Designing a minibinder for a CSD domain-containing protein

The target is a CSD domain-containing protein with this sequence: MAVQGTVKWFNAEKGFGFISPDNGGADVFVHYSEIQSNGYRTLEENQRVEFEIGQGQKGPQAQAVRPL

The starting binder is a 94-residue miniprotein: GGVGYYDEVVHYFVWFPFITSEGRIVEVQVYIWEDDGKFKARMAIAKYIRLSKKDIEKIIDRVAKEAGLSEKEKKEVAKSLKKQWEERVKELNQ

Predicted structure:
């Protein structure tokens, strides 16, 4: 199920960040490998995205993250 | 609850159920990474959940215990989490 949200921050050097879901729920961890874009696997602070919340190794994480 | 890591990007990932001082049961998730030789941390918890100062201290203690942090590492993690907590308090009072 797709969720919309706003990138809280993303550290391109470390390769991860957090997305704030629109519903006010907990920020969701995002690994750079889940970013779907035409070239760059990075996100910008305050960028609008659509994503799915899936189960990572130890808990929920953002999957199939794409710009809106 | 537990402790782990995400590949090479997150040094520790700690999660546990927690009861806030207001009686709310929440799942706390804390991510710890290294930046310039110092630990940084961020907790993932719903924005509408109020955390007292005692709550954040208990969360820090639990995280340090679960991840086996040294006193130096715990102090660094505490600095990050308390800064985030202060920001949350400000946002909730808007």
């Amino acid at each position: 199920m797709a969720v919309q949200g706003t990138v809280k921050w993303f550290n391109a050097e470390k390769g991860f960040g957090f997305i704030s879901p629109d519903n006010g729920g907990a920020d969701v961890f995002v690994h750079y490998s889940e970013i779907q874009s035409n070239g760059y696997r990075t996100l910008e602070e305050n960028q609008r995205v659509e994503f799915e919340i899936g189960q990572g190794q130890k808990g929920p994480q953002a999957q199939a993250v794409r710009p809106l | 609850g537990g402790v782990g890591y995400y590949d090479e990007v997150v040094h520790y990932f700690v999660w546990f159920p927690f009861i806030t001082s207001e009686g709310r049961i929440v799942e706390v998730q804390v991510y710890i990474w290294e930046d310039d030789g110092k630990f940084k941390a961020r907790m993932a918890i719903a924005k509408y959940i109020r955390l007292s100062k005692k709550d954040i201290e208990k969360i820090i203690d639990r995280v340090a215990k679960e991840a086996g942090l040294s006193e130096k590492e715990k102090k660094e993690v505490a600095k990050s989490l308390k800064k985030q907590w202060e920001e949350r308090v400000k946002e909730l009072n808007q």

All structures and binding changes described here come from a computational model, not from experiment.

Variant 1. With Val9Pro + Tyr31Ala, predicted affinity decreases relative to the starting binder, our first template. In the template, the binder's loop residue Val9 rests against target Phe16 and His31, while Tyr31, on its second strand, lies against target Phe18 and Phe29. The model cannot place the variant reliably. Alanine probably leaves those aromatic rings less covered, but either substitution could be responsible.

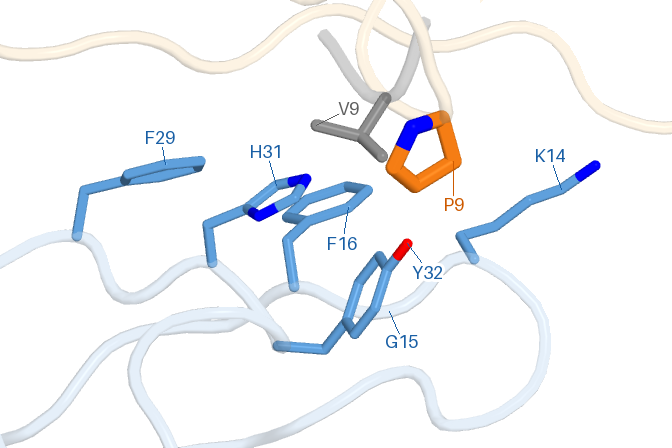
Val9Pro near target Phe16, Phe29 and His31, with the old side chain in gray, the new one in orange and target residues in blue. Only one of the repeated predictions is pictured each time, with dashes for its possible hydrogen bonds; only those that persist from model to model count as bonds in the text.

Variant 2. Gly4Asn + Phe13Leu leaves predicted affinity about the same. On the binder's first strand, Phe13 sits against target Lys58 and Gly59, whereas leucine only grazes Lys58. Asn4 also brushes that lysine, where glycine had no consistent contact, and binder Tyr6 loses its contact with target Phe29. These changes either matter little or offset one another, and the template stays.

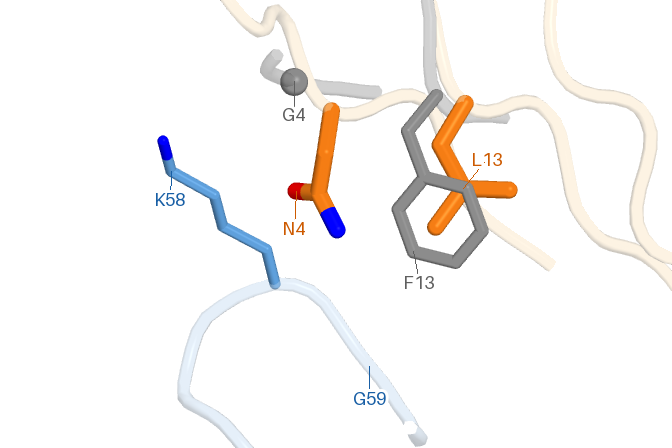
Phe13Leu and Gly4Asn, shown with target Lys58 and Gly59.

Variant 3. Val9Pro alone gives a poorer predicted binder. Valine's contacts with target Phe16 and His31 give way to an uncertain binding position. Proline restricts the backbone and removes an amide hydrogen, which may be awkward for the loop in this template. Variant 1's decline therefore cannot simply be assigned to Tyr31Ala.

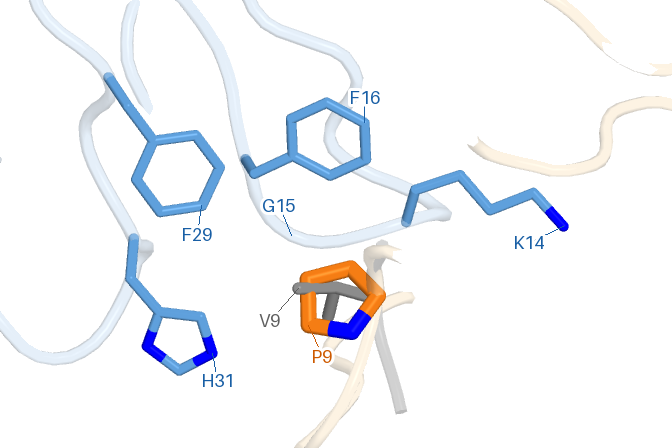
Val9Pro beside target Phe16, Phe29 and His31.

Variant 4. On its own, Phe13Leu has a roughly neutral predicted effect. The smaller side chain makes only glancing contact with target Lys58 and Gly59, where the ring fitted more closely. An aromatic ring appears dispensable at this binder position, though leucine offers no reason to replace it.

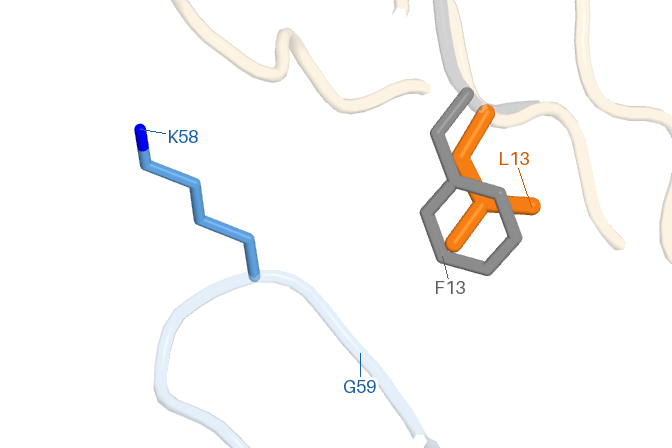
Phe13Leu next to target Lys58 and Gly59.

Variant 5. Asp35Ser is predicted to destabilize the complex. Asp35, on the binder's second strand, lies against target Lys14, putting a negative side chain beside a positive one. Serine is shorter and uncharged, so losing that pairing is a plausible cause, although the variant's placement is too uncertain to confirm it.

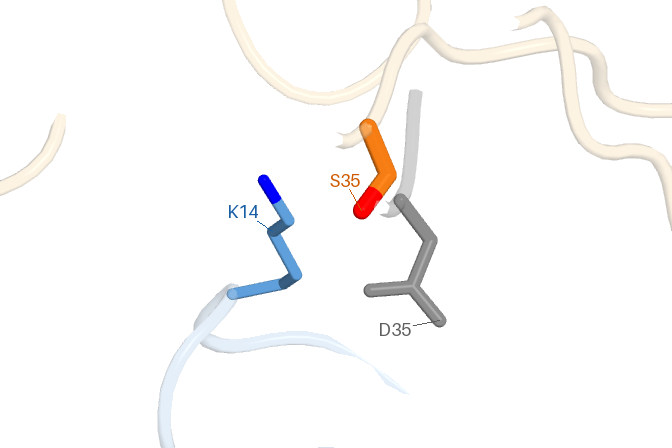
Asp35Ser alongside target Lys14.

Variant 6. For Val9Asp + Val10Ile, predicted affinity is lower. The binder's two valines share a patch of target rings, Val9 touching Phe16 and His31, and Val10 touching Phe16 and Phe29. No dependable arrangement emerges for the variant. Burying aspartate's charge there would likely be costly, but the extra bulk of isoleucine could also contribute.

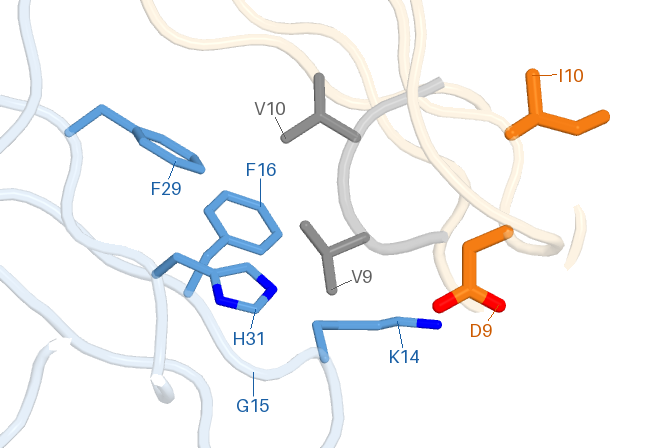
Val9Asp and Val10Ile near target Phe16, Phe29 and His31, with the variant laid onto the template's pose.

Variant 7. The predicted effect of Tyr6Phe + Tyr31Gly is negative. Both binder tyrosines touch target Phe29 in the template, and Tyr31 also meets Phe18. The variant has no convincing docked position. Phenylalanine removes only a hydroxyl, while glycine removes a whole side chain and tends to weaken strands, so Tyr31Gly is the likelier cause, though it is not tested alone.

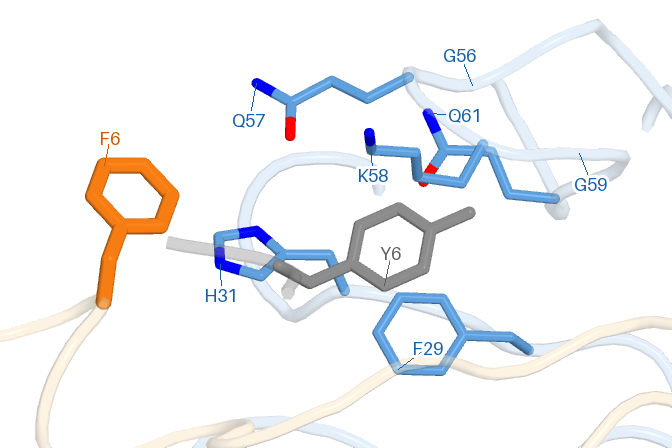
Tyr6Phe near target Phe29, His31 and Lys58, with the variant superimposed on the template's pose.

Variant 8. Phe13Ile + Tyr48Leu produces little change in predicted affinity. Like leucine before it, isoleucine at binder position 13 reaches target Lys58 only lightly. In a binder loop, Tyr48 leans on target Gly24, while Leu48 finds no lasting partner. Neither ring seems to be a major anchor, and the starting binder remains the template.

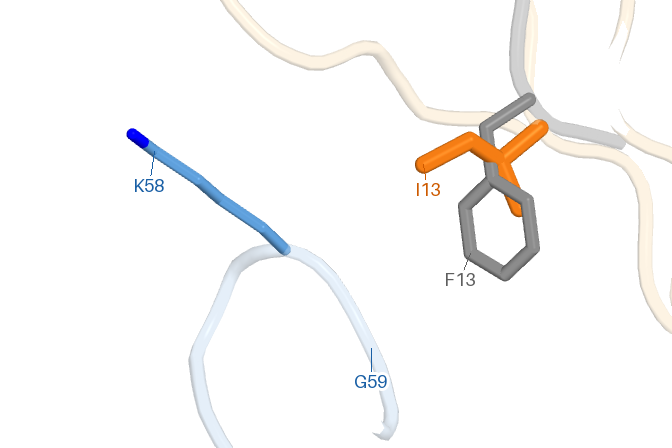
Phe13Ile with target Lys58 and Gly59.

Variant 9. Asp7Glu + Tyr31Asp makes a poorer predicted binder. The binder's Asp7 has no regular contact with the target, and glutamate preserves its charge. Tyr31Asp is more drastic, swapping the ring that covers target Phe18 and Phe29 for a small charged group. That mismatch is the more plausible explanation, but the model cannot settle on how this variant docks.

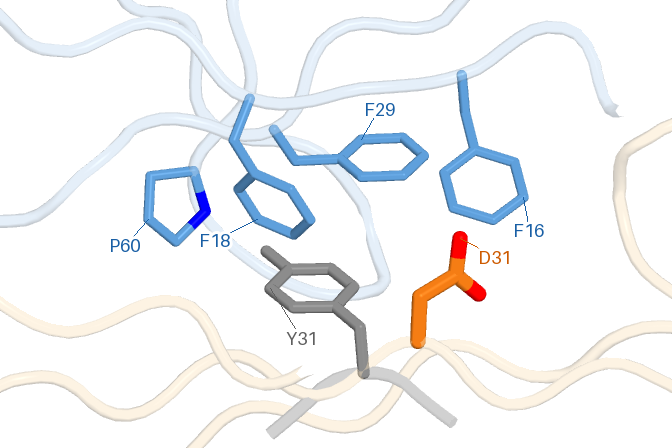
Tyr31Asp among target Phe16, Phe18, Phe29 and Pro60.

Variant 10. With Tyr6Arg, predicted affinity is essentially unchanged, so the template is retained. The binder's tyrosine lay against target Phe29, whereas arginine just skims Lys58. Trading an aromatic contact for a nearby like charge has little apparent cost, suggesting that this loop side chain contributes little.

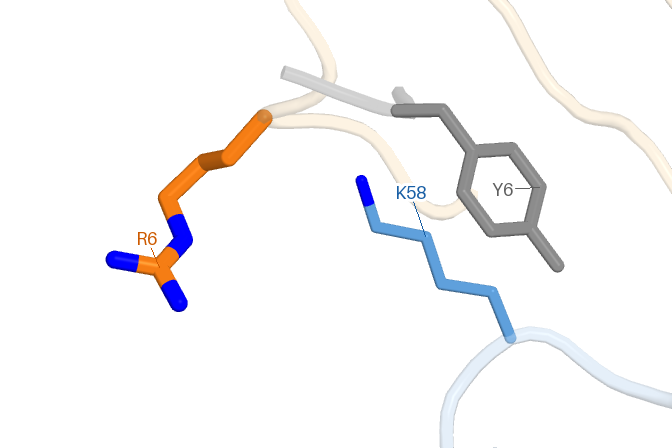
Tyr6Arg near target Lys58, with the old binder laid onto the new pose.

Variant 11. Predicted affinity increases sharply with Arg42Trp. Arg42, on the binder's third strand, touches target Trp9 and Phe18 and forms a salt bridge with Asp27, but its positive charge sits close to target Lys8. Tryptophan keeps the aromatic contacts, rests against Lys8 and hydrogen-bonds to Asp27. The gain probably comes from removing charge repulsion while adding a broad ring that can still donate a hydrogen bond. This variant becomes the template.

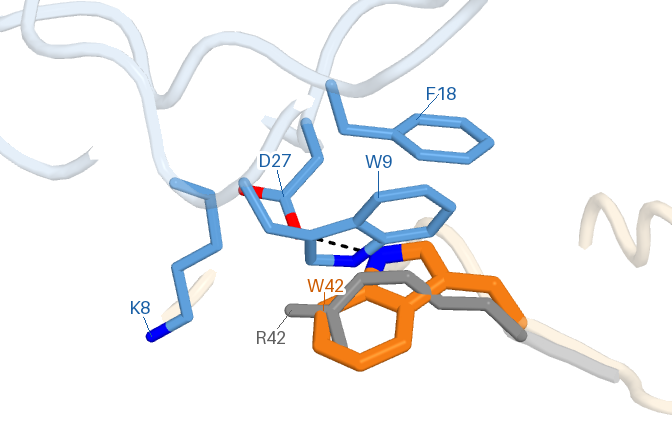
Arg42Trp surrounded by target Lys8, Trp9, Phe18 and Asp27.

Variant 12. Val9Pro, now on the Trp42 template, has little predicted effect and is not adopted. Proline takes over valine's contacts with target Phe16 and His31, although a salt bridge that the template makes between binder Asp35 and target Lys14 disappears. The same substitution was unfavorable in variant 3. Perhaps Trp42 anchors the binder well enough to tolerate the altered loop.

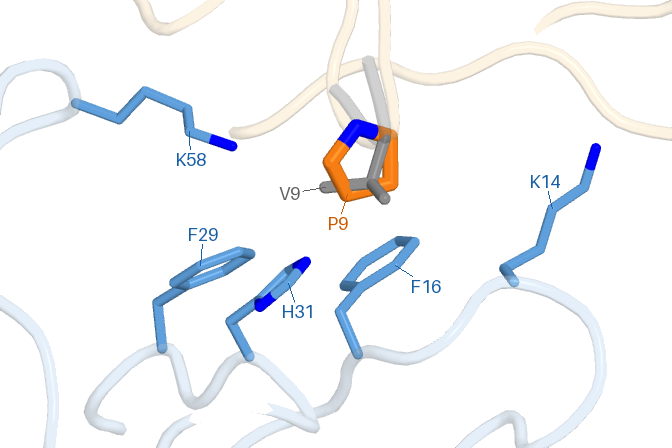
Val9Pro near target Phe16, Phe29 and His31.

Variant 13. Val9Pro + His11Glu yields a better predicted binder. Pro9 again meets target Phe16 and His31. On the binder's first strand, His11 had no stable contact, while glutamate lightly touches target Lys58. Binder Val10 gains a backbone hydrogen bond to that lysine, even as binder Tyr6 and Tyr48 let go of target Lys58 and Gly24, respectively. Since proline alone was neutral, Glu11 appears to make the difference, possibly through charge attraction and possibly with help from Pro9. Both enter the template.

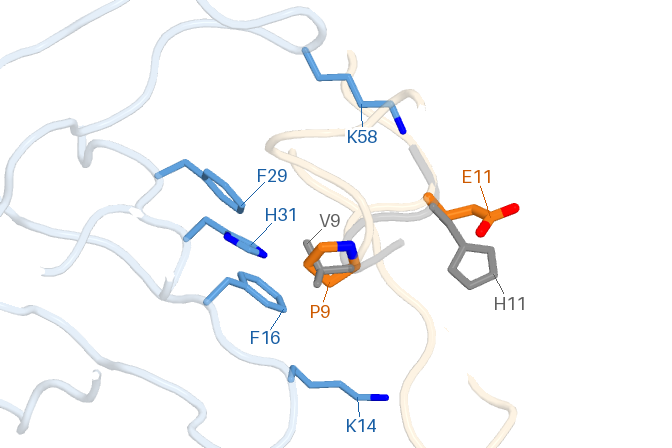
Val9Pro and His11Glu, with target Phe16, His31 and Lys58.

Variant 14. Ile19Lys + Trp42His is predicted to destabilize the complex. Binder position 19 stays clear of the target with either residue. His42 keeps tryptophan's target neighbors, Lys8, Trp9, Phe18 and Asp27, and hydrogen-bonds to both Trp9 and Asp27. Elsewhere, binder Trp33 gains contact with target Lys14, but binder Pro9 leaves target His31 and the salt bridge from binder Glu91 to target Lys8 breaks. Histidine's smaller ring may bury less surface, or Lys19 may disturb the binder's first strand.

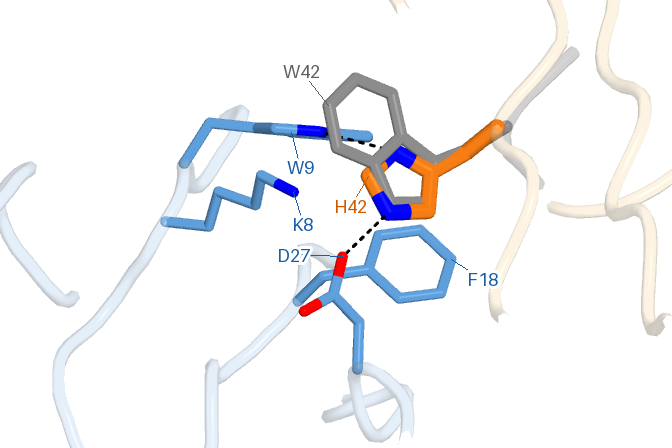
Trp42His amid target Lys8, Trp9, Phe18 and Asp27.

Variant 15. Predicted affinity decreases with Phe13Tyr + Gln29Leu. The binder's Tyr13 holds on to target Lys58 but loses phenylalanine's contact with Gly59. Gln29, on the second strand, rested against target Pro60, and leucine only grazes Lys58, Gly59 and Pro60. Binder Val10 also loses its backbone hydrogen bond to target Lys58, and binder Ala44 parts from target Asp27. The fit around this target loop seems looser, but neither substitution can be singled out.

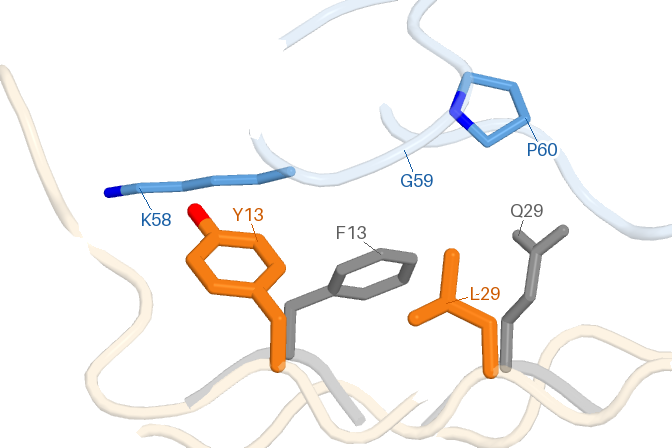
Phe13Tyr and Gln29Leu beside target Lys58, Gly59 and Pro60.

Variant 16. Asp35Pro has a strongly negative predicted effect. In this template, binder Asp35 lies against target Lys14 and forms a salt bridge with it, while proline scarcely reaches it. The backbone hydrogen bond from neighboring binder Glu34 to Lys14 goes too. Proline probably both removes the charge pairing and distorts the strand. Together with Asp35Ser, this argues for keeping aspartate.

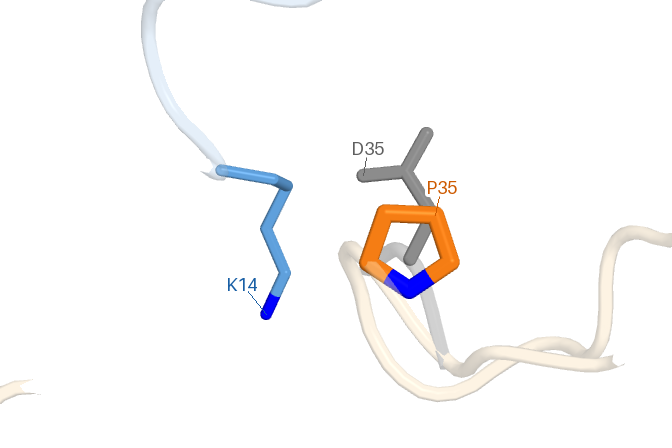
Asp35Pro next to target Lys14.

Variant 17. With Tyr31Leu + Glu91Lys, predicted affinity is much lower. Leu31 still touches target Phe18 and Phe29 and adds Phe16, but the binder shifts. Its Pro9 leaves target Phe16 and His31, and its Val10 leaves Phe29, while its Phe13 and Trp15 pick up target Phe29 and Gly59, respectively. On the binder's second helix, Glu91Lys replaces the salt bridge to target Lys8 with a pairing of like charges. Repulsion and a changed fit over the aromatic patch could both contribute.

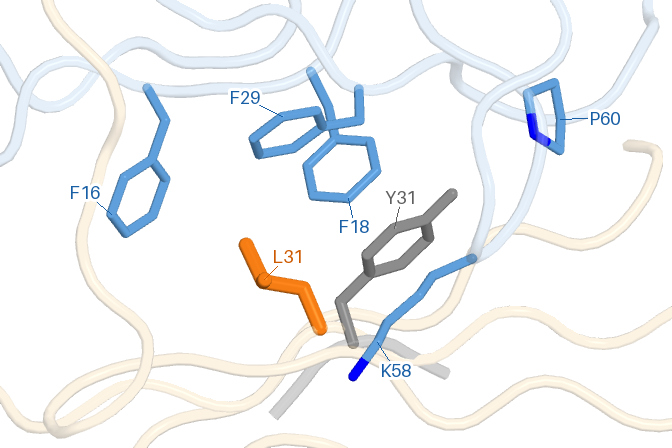
Tyr31Leu with target Phe16, Phe18 and Phe29.

Variant 18. Trp33Leu + Lys47Thr gives a far poorer predicted binder. On the binder's second strand, Trp33 spans target Trp9 and Phe16, whereas leucine reaches only Phe16. The binder's loop residue Lys47 hydrogen-bonds to target Ser20 and, backbone to backbone, to Gly24, but threonine merely brushes them. Binder Glu34 also loses its hydrogen bond to target Lys14. New contacts from binder Tyr5 to target Glu13, Lys14 and Gly15 evidently do not compensate, and the damage cannot be divided between the substitutions.

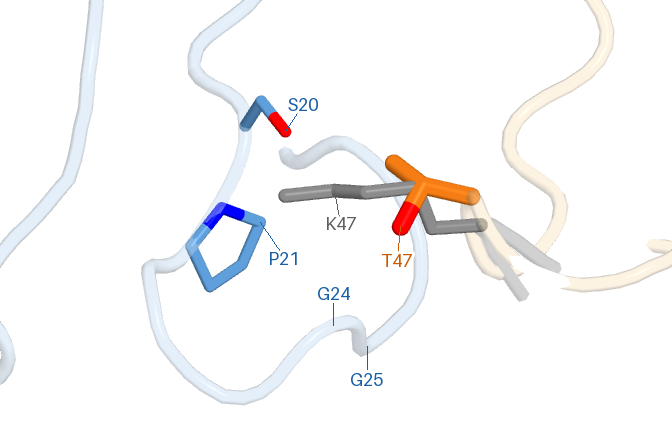
Lys47Thr near target Ser20, Pro21, Gly24 and Gly25.

Variant 19. For Trp15Arg + Ala46Leu, predicted affinity is higher. Trp15, on the binder's first strand, has no persistent target contact in this template, and arginine only skims target Gly59. The binder's loop position 46 lightly touches target Gly24, Gly25 and Ala26 with either residue. A backbone hydrogen bond appears between binder Tyr6 and target His31, but the contacts of the substituted residues do not explain the gain. Both substitutions are kept.

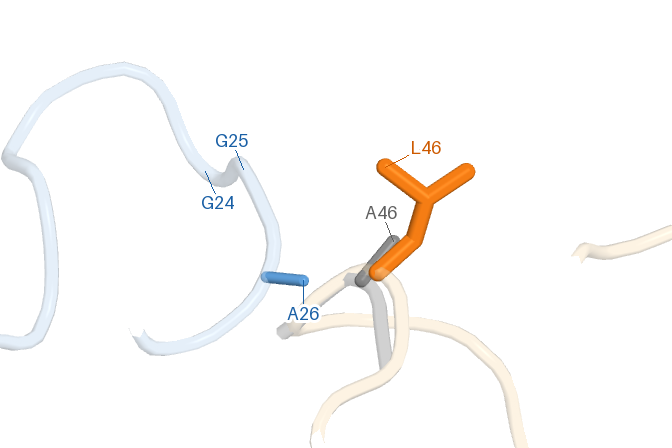
Ala46Leu beside target Gly24, Gly25 and Ala26.

Variant 19 is the best design overall, combining Val9Pro + His11Glu + Trp15Arg + Arg42Trp + Ala46Leu. Its interface is modelled with confidence, and its predicted affinity is far higher than that of the starting binder.

The final sequence is: GGVGYYDEPVEYFVRFPFITSEGRIVEVQVYIWEDDGKFKAWMAILKYIRLSKKDIEKIIDRVAKEAGLSEKEKKEVAKSLKKQWEERVKELNQ

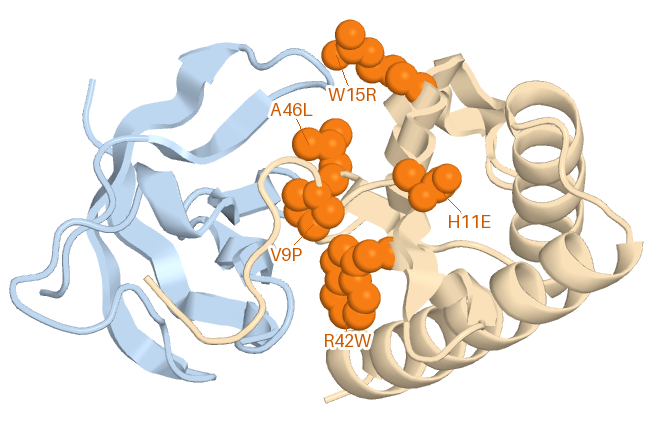
The whole final complex, with the target in pale blue, the binder in pale orange and the side chains that differ from the start as orange spheres.

What does this target want from a binder? Above all, the predictions favor covering its exposed aromatic face, formed by Trp9, Phe16, Phe18 and Phe29, with large rings. The clearest evidence is at binder position 42, where tryptophan meets target Trp9 and Phe18, donates a hydrogen bond to Asp27 and brings no positive charge near Lys8. Binder Tyr31 and Trp33 extend that cover. Every variant that shrinks them is a poorer predicted binder, although each also carries a second substitution. Compact nonpolar residues at binder positions 9 and 10 complete the patch, with proline acceptable at 9 once Trp42 is present.

Around that face, the predictions favor acidic partners for the target's lysines: binder Asp35 for Lys14 and, on less direct evidence, Glu91 for Lys8 and Glu11 near Lys58. They also favor keeping binder Lys47 against target Ser20 and Gly24, along with the backbone hydrogen bonds from the binder's early loop to target His31 and Lys58 and from binder Glu34 to target Lys14. The side chains at binder positions 6, 13 and 48 appear more forgiving. The changes to avoid, by these predictions, are positive charge beside target Lys8, small or acidic replacements for the binder's central rings, and serine or especially proline in place of binder Asp35.